Interviewer: The target is a bacterial thioredoxin-dependent peroxiredoxin, an enzyme that reduces peroxides, and the binder is an antibody Fv.

The target sequence is: MRAETGKQAPDFTLQNQDGKQVSLSDYKGQNVVLYFYPKDMTPGCTNEACDFRDNKEKFSDLDAVIIGISPDPVESHQKFIDKHELPFMLLADENHKIAEDYGVWNDGIERSTFIIDKEGNLQKEFRKVKVEGHVEEALEYLRKAS

The starting design is: VH: QVQLQESGPGLVKPSETLSLTCTVSGFSSTIYYDHWVRQAPGKGLEWLGVIDFEGFTEYNTPFTSRLTISVDTSKNQFSLKLSSVTAADTAVYYCARYDHTDEIHWGQGTLVTVSS VL: EIVLTQSPDFQSVTPKEKVTITCRASQSVKYFLHWYQQKPDQSPKLLIKHATELLSGIPSRFSGSGSGTDFTLTINSLEAEDAATYYCQQSRWTPWTFGQGTKLEIK

Here is the predicted structure of the unmutated complex.
Amino acid sequence: MRAETGKQAPDFTLQNQDGKQVSLSDYKGQNVVLYFYPKDMTPGCTNEACDFRDNKEKFSDLDAVIIGISPDPVESHQKFIDKHELPFMLLADENHKIAEDYGVWNDGIERSTFIIDKEGNLQKEFRKVKVEGHVEEALEYLRKAS
Amino acid sequence: QVQLQESGPGLVKPSETLSLTCTVSGFSSTIYYDHWVRQAPGKGLEWLGVIDFEGFTEYNTPFTSRLTISVDTSKNQFSLKLSSVTAADTAVYYCARYDHTDEIHWGQGTLVTVSS
Amino acid sequence: EIVLTQSPDFQSVTPKEKVTITCRASQSVKYFLHWYQQKPDQSPKLLIKHATELLSGIPSRFSGSGSGTDFTLTINSLEAEDAATYYCQQSRWTPWTFGQGTKLEIK
């Protein structure tokens, strides 16, 4: 079953940048901004991650955590976080199974963002995202839904 | 069979802008990263910069003030502009496309001479 | 920035000898390491991609090995036509970086 607005977001368990197992269901009680991006350290992905970083406090004010997912391995995520001082976790979906569950795998990651509420329900799907202006777009959605 | 072809003037006057276009054929993926590399006569290879399929760029530090890379996805082309050139910018310029499968597809290279 | 250091910088070799050129990366590039041959007044020619994959049309006397930080290009029976400058290049991270080159000459 693929990600569908109005239903429970597909659960997963993936390793974060420190090699620790993380499940989406661990974040019930908080809003989750789950974003998928193609590849660490590339220009567009860096700009998106830095935009999320620069607005981290605004997401926290809305009781929302930011979680990034890409097919890159744990070691790559750690370097990407260290280089750009990213204050949120990146999850390693090396076999792209979770990208498939969310319907964002098409011979690579289609840049996407999913807003998941405190009960784990998928509230909003942003698909084929353009990086410019997107983080503010996500913030605007969360403000209205609050 | 992916093919890349550089095109543009082979001679540029000092202080003017060097301009090149790379045309890509035989490529079907929508995720790619387009690079420019050059080699001055008798020197090693030098990476200039990259533009991704979404138009975001990264430039090698020495070139950040003079280099512009752009992409036209509708024409499957990407371009290089290097302003305020000197004789030191005389080189063979190569375009390359890095695809989502980590393959690099190189152009043949084009010599650009900066001379009065 | 990932520094690629080749060894040796220069080697004078007799035909039919085995030649080994090394490339060391300042941090891991996994298998994203490529070898090029450049003859005078020519563009570089890709010999080996992804550390070990010999390109079509390249003689089988060329081989590549290694992963991570230590890589080797081997020419098992040098021919006179192999006199050239050889470069390693990494594509794991931007900026892409190149080794300083190894020039092979025939004695």

Where is the site?

Designer: It spans loops and helices, mainly within P38 to N47, D72 to K83 and W105 to R111. Target residues have no prefix, while H: and L: mark the binder's heavy and light chains, numbered sequentially rather than by an antibody scheme. All structures and binding effects here are computed, so experiments might show something different.

Interviewer: What does L:R92→F do in CDR-L3?

Designer: The starting design has no reliable modelled pose, so the arginine's partners are unknown. The predicted effect is positive, and this mutant becomes the best design so far. The phenylalanine rests against S76. A neutral ring may suit this helix better than a positive charge, given K79 and K83 nearby.

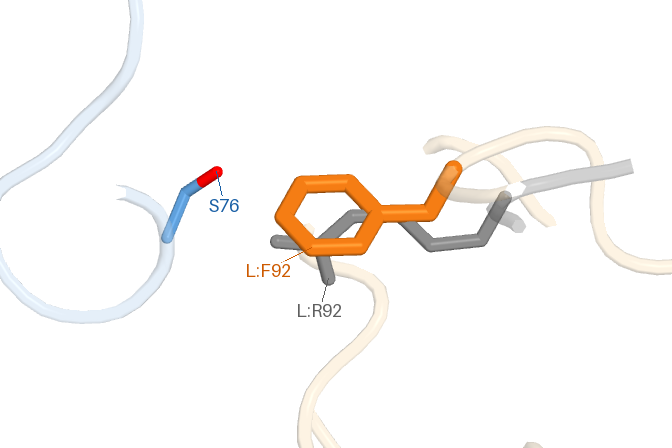
L:R92→F beside S76, with the old side chain gray, the new one orange and the target blue. In every panel, a dashed line is a polar contact in that particular model; only those that persist from model to model count as bonds in the text.

Interviewer: Building on that, what about H:E54→Y in CDR-H2?

Designer: The glutamate forms a salt bridge with R111. Replacing it has a strongly negative predicted effect, so it stays. The mutant cannot be placed with confidence, plausibly because tyrosine has no charge to pair with the arginine.

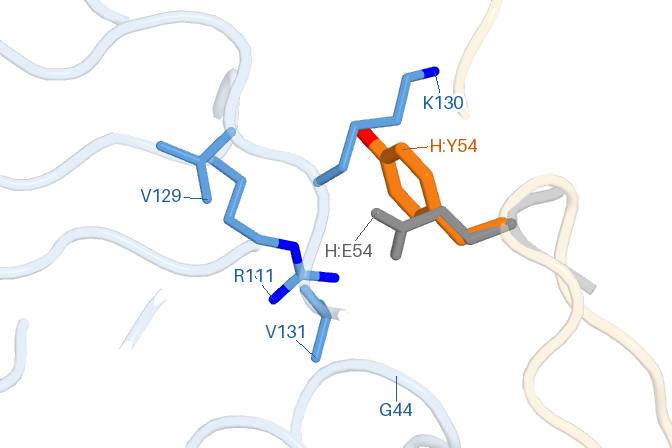
H:E54→Y laid onto the earlier pose, near G44, R111 and K130.

Interviewer: And H:F56→M, in the same loop?

Designer: The phenylalanine lies against P43, G44, N47 and V131. Here too the predicted effect is strongly negative, and no dependable pose emerges. Methionine is hydrophobic, but its flexible chain probably cannot stand in for a broad, rigid ring.

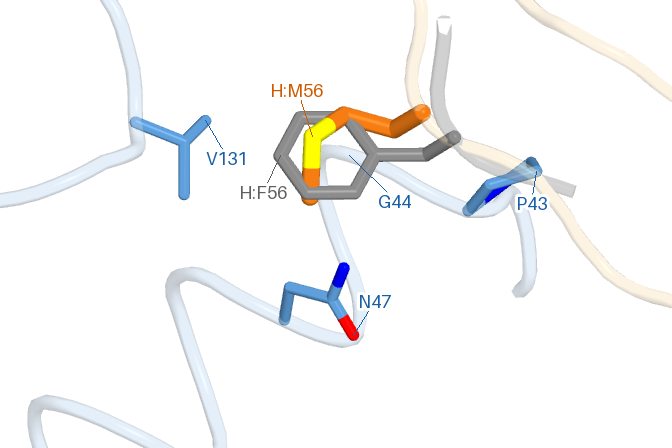
H:F56→M with P43, G44, N47 and V131.

Interviewer: How does H:F56→G fare?

Designer: It removes the side chain covering that same patch. The predicted effect is negative by a large margin, leaving the binder's position uncertain. Glycine offers almost nothing to pack with and may also loosen the loop.

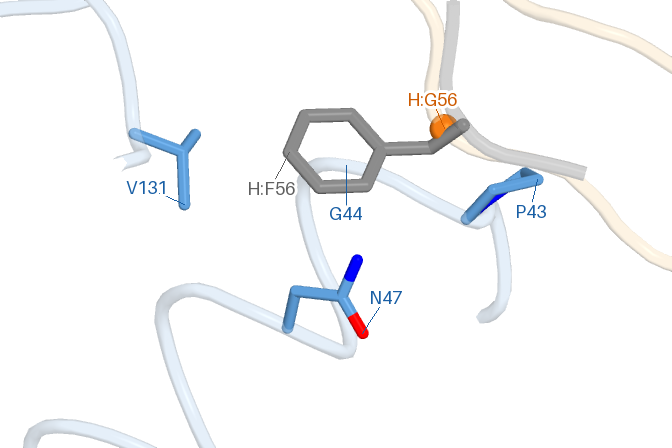
H:F56→G beside P43, G44, N47 and V131.

Interviewer: What happens with H:E54→F?

Designer: This again replaces the partner of R111, and the predicted effect is strongly negative. There is no trustworthy pose to inspect. Since the ring fares poorly with or without a hydroxyl, the likely trouble is lost charge, added bulk or both.

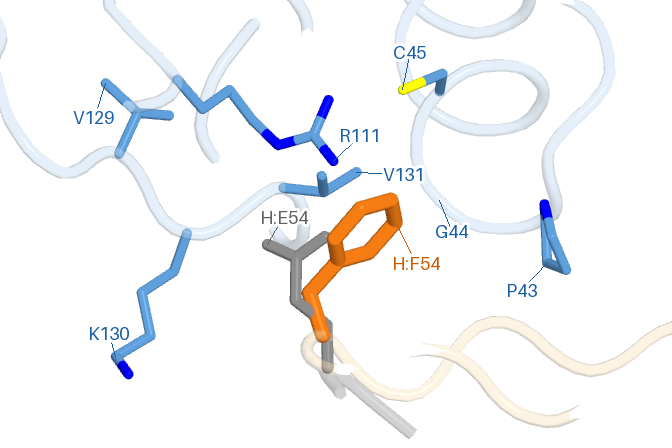
H:E54→F laid onto the earlier pose, near P43, G44, R111 and V131.

Interviewer: And H:F56→L?

Designer: Leucine takes the place of the ring spanning P43, G44, N47 and V131. A large negative effect is predicted, again without a settled pose. Hydrophobicity alone seems insufficient here, and the flat aromatic shape probably matters. The best design so far still carries only L:R92→F.

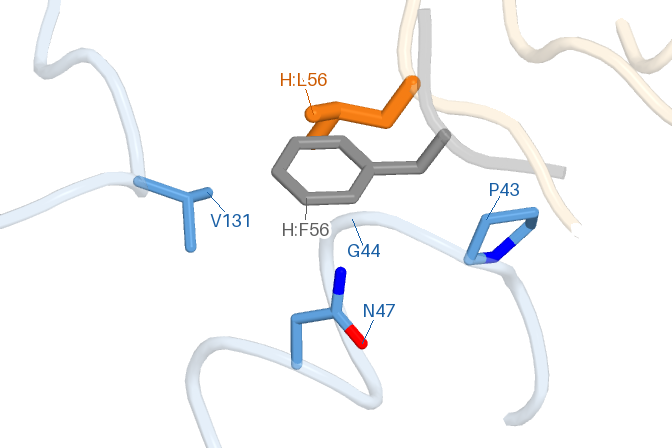
H:F56→L with P43, G44, N47 and V131.

Interviewer: Over in CDR-L1, what does L:K30→S do?

Designer: The lysine touches P73 and forms a salt bridge with E94. The predicted effect is positive, and the substitution is kept. Serine only grazes E75, while L:Q27 gains a hydrogen bond to K79. A shorter side chain may let the loop settle better, and an exposed salt bridge is often worth little because water competes for both charges.

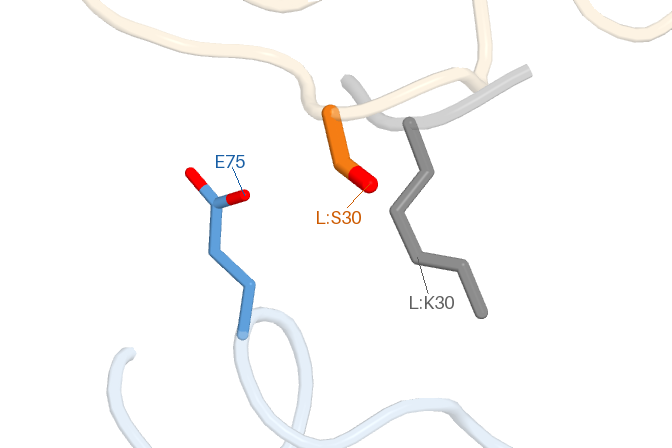
L:K30→S near E75, with the old binder laid onto the new pose.

Interviewer: What about L:F92→Y?

Designer: In the best design so far, this phenylalanine contacts S76 and K79. The predicted effect is roughly neutral, so phenylalanine stays. Tyrosine keeps the K79 contact, but the S76 contact and the L:Q27 hydrogen bond to K79 drop out. Either ring appears acceptable.

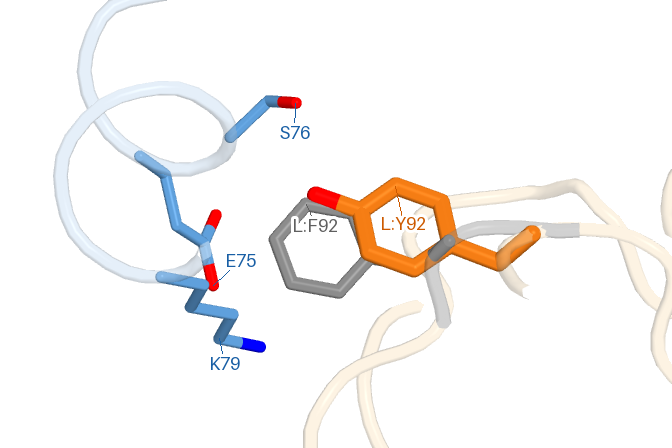
L:F92→Y beside E75, S76 and K79.

Interviewer: How does H:Y98→Q in CDR-H3 turn out?

Designer: The tyrosine leans on K39. The predicted effect is strongly positive, making this mutant the best design so far. Glutamine hardly reaches K39, and the L:Q27 hydrogen bond to K79 is lost, but H:H100 now packs against W105. Glutamine's own contacts do not explain the gain. Removing a bulky ring may let the rest of the loop fit more closely.

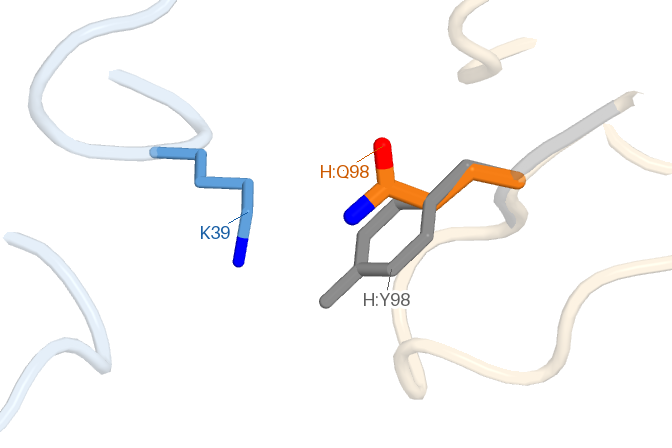
H:Y98→Q next to K39.

Interviewer: What comes of H:D52→N in CDR-H2?

Designer: The aspartate sits against P43 and hydrogen bonds to the backbone of G44. The effect is predicted to be negative, so aspartate is retained. Asparagine bonds to the backbone of P43 instead, and H:H100 loses a hydrogen bond to D107. Swapping an acceptor oxygen for a donor group may shift the binder enough to disturb another loop.

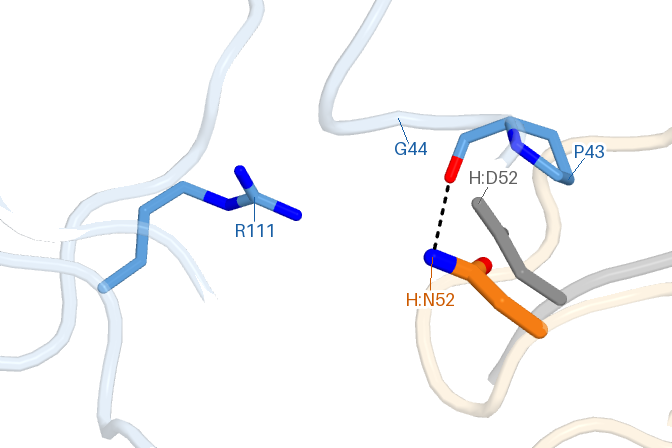
H:D52→N with P43, G44 and R111.

Interviewer: And L:W93→D in CDR-L3?

Designer: The tryptophan rests on K79. This substitution has a positive predicted effect and is carried forward. Aspartate contacts both K79 and K83, forming salt bridges with them, and L:Q27 regains its hydrogen bond to K79. These lysines lie about one helical turn apart, so a small acid probably complements them better than a large ring.

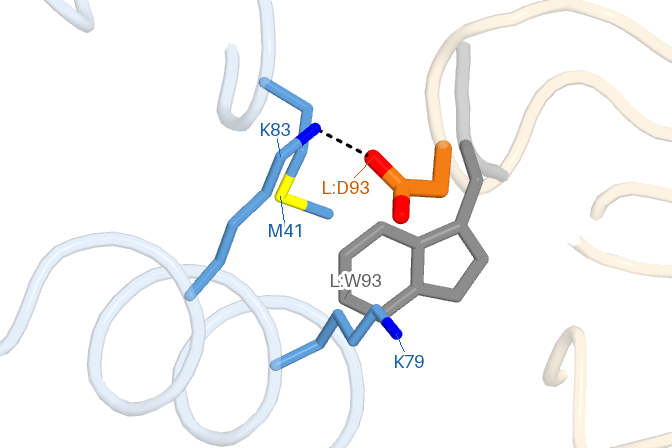
L:W93→D near M41, K79 and K83.

Interviewer: On that background, what does H:E54→W do?

Designer: The glutamate is still paired with R111. The predicted effect is negative, and the mutant is set aside. Tryptophan lies against K130, which apparently does not repay the lost salt bridge. All three aromatic replacements point the same way, though the changed background means this smaller penalty need not reflect a preference for tryptophan.

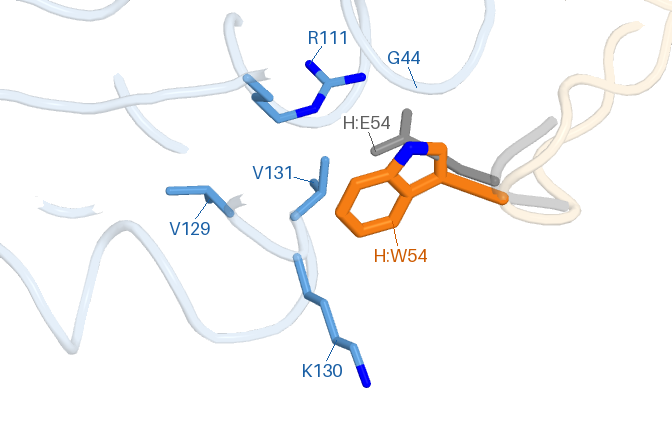
H:E54→W among R111, V129, K130 and V131.

Interviewer: What about H:Y33→S in CDR-H1?

Designer: The tyrosine packs against K39 and T42. Its replacement has a negative predicted effect and is not kept. Serine just brushes T42, and H:S29 loses its hydrogen bond to D107. The ring likely both fills space and helps position its loop.

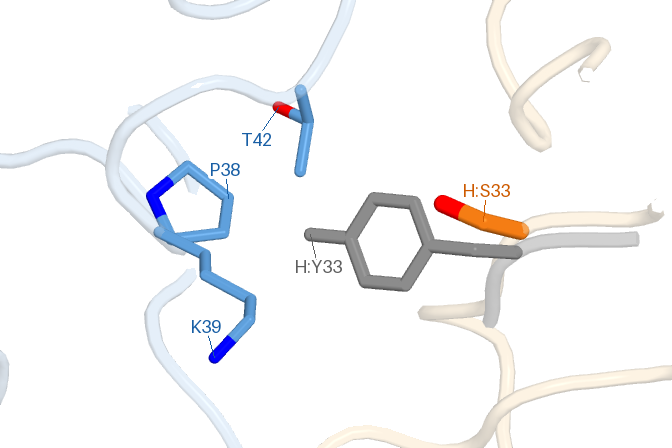
H:Y33→S beside P38, K39 and T42.

Interviewer: And H:S29→K, also in CDR-H1?

Designer: The serine hydrogen bonds to D107. The predicted effect is about neutral, so serine remains. Lysine lies against D107 without a modelled salt bridge, perhaps trading one modest contact for another. Placing opposite charges close together does not guarantee a gain.

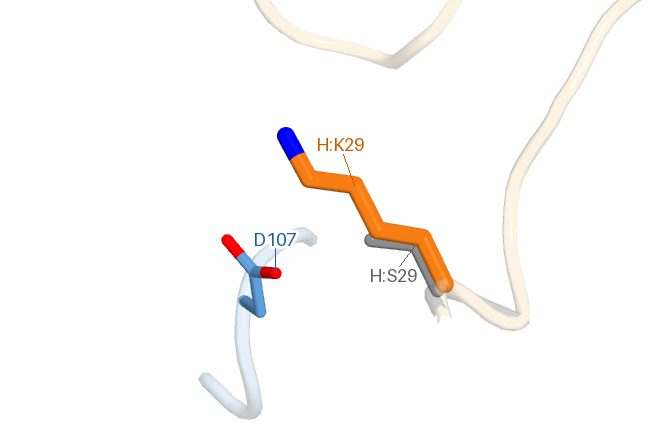
H:S29→K next to D107.

Interviewer: Which design ranks best overall?

Designer: It is L:R92→F + L:K30→S + H:Y98→Q + L:W93→D. Against the start, the predicted effect is strongly positive, and the interface is modelled with confidence.

Its sequence is: VH: QVQLQESGPGLVKPSETLSLTCTVSGFSSTIYYDHWVRQAPGKGLEWLGVIDFEGFTEYNTPFTSRLTISVDTSKNQFSLKLSSVTAADTAVYYCARQDHTDEIHWGQGTLVTVSS VL: EIVLTQSPDFQSVTPKEKVTITCRASQSVSYFLHWYQQKPDQSPKLLIKHATELLSGIPSRFSGSGSGTDFTLTINSLEAEDAATYYCQQSFDTPWTFGQGTKLEIK

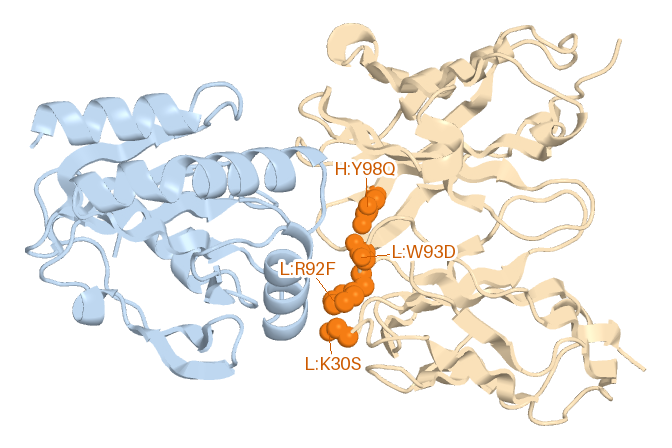
The whole final complex, with the target pale blue, the binder pale orange and the side chains that differ from the start as orange spheres.

Interviewer: So what does this target want from a binder?

Designer: In CDR-H2, the predictions favor glutamate at H:54 for R111, phenylalanine at H:56 over P43, G44, N47 and V131, and aspartate at H:52 for the G44 backbone. They also favor tyrosine at H:33 against K39 and T42, and glutamine over tyrosine at H:98. In the modelled complex, H:H100 meets W105, D107 and G108, and H:D102 pairs with K39, although no mutant tests those two positions.

On the light chain, the predictions favor an aromatic ring at L:92 against the helix bearing S76 and K79, an acid at L:93 for K79 and K83, and a small serine over lysine at L:30. They tolerate tyrosine at L:92, as they do lysine at H:29. They argue against aromatics at H:54, aliphatic residues or glycine at H:56, the amide at H:52, and shrinking H:33 to serine.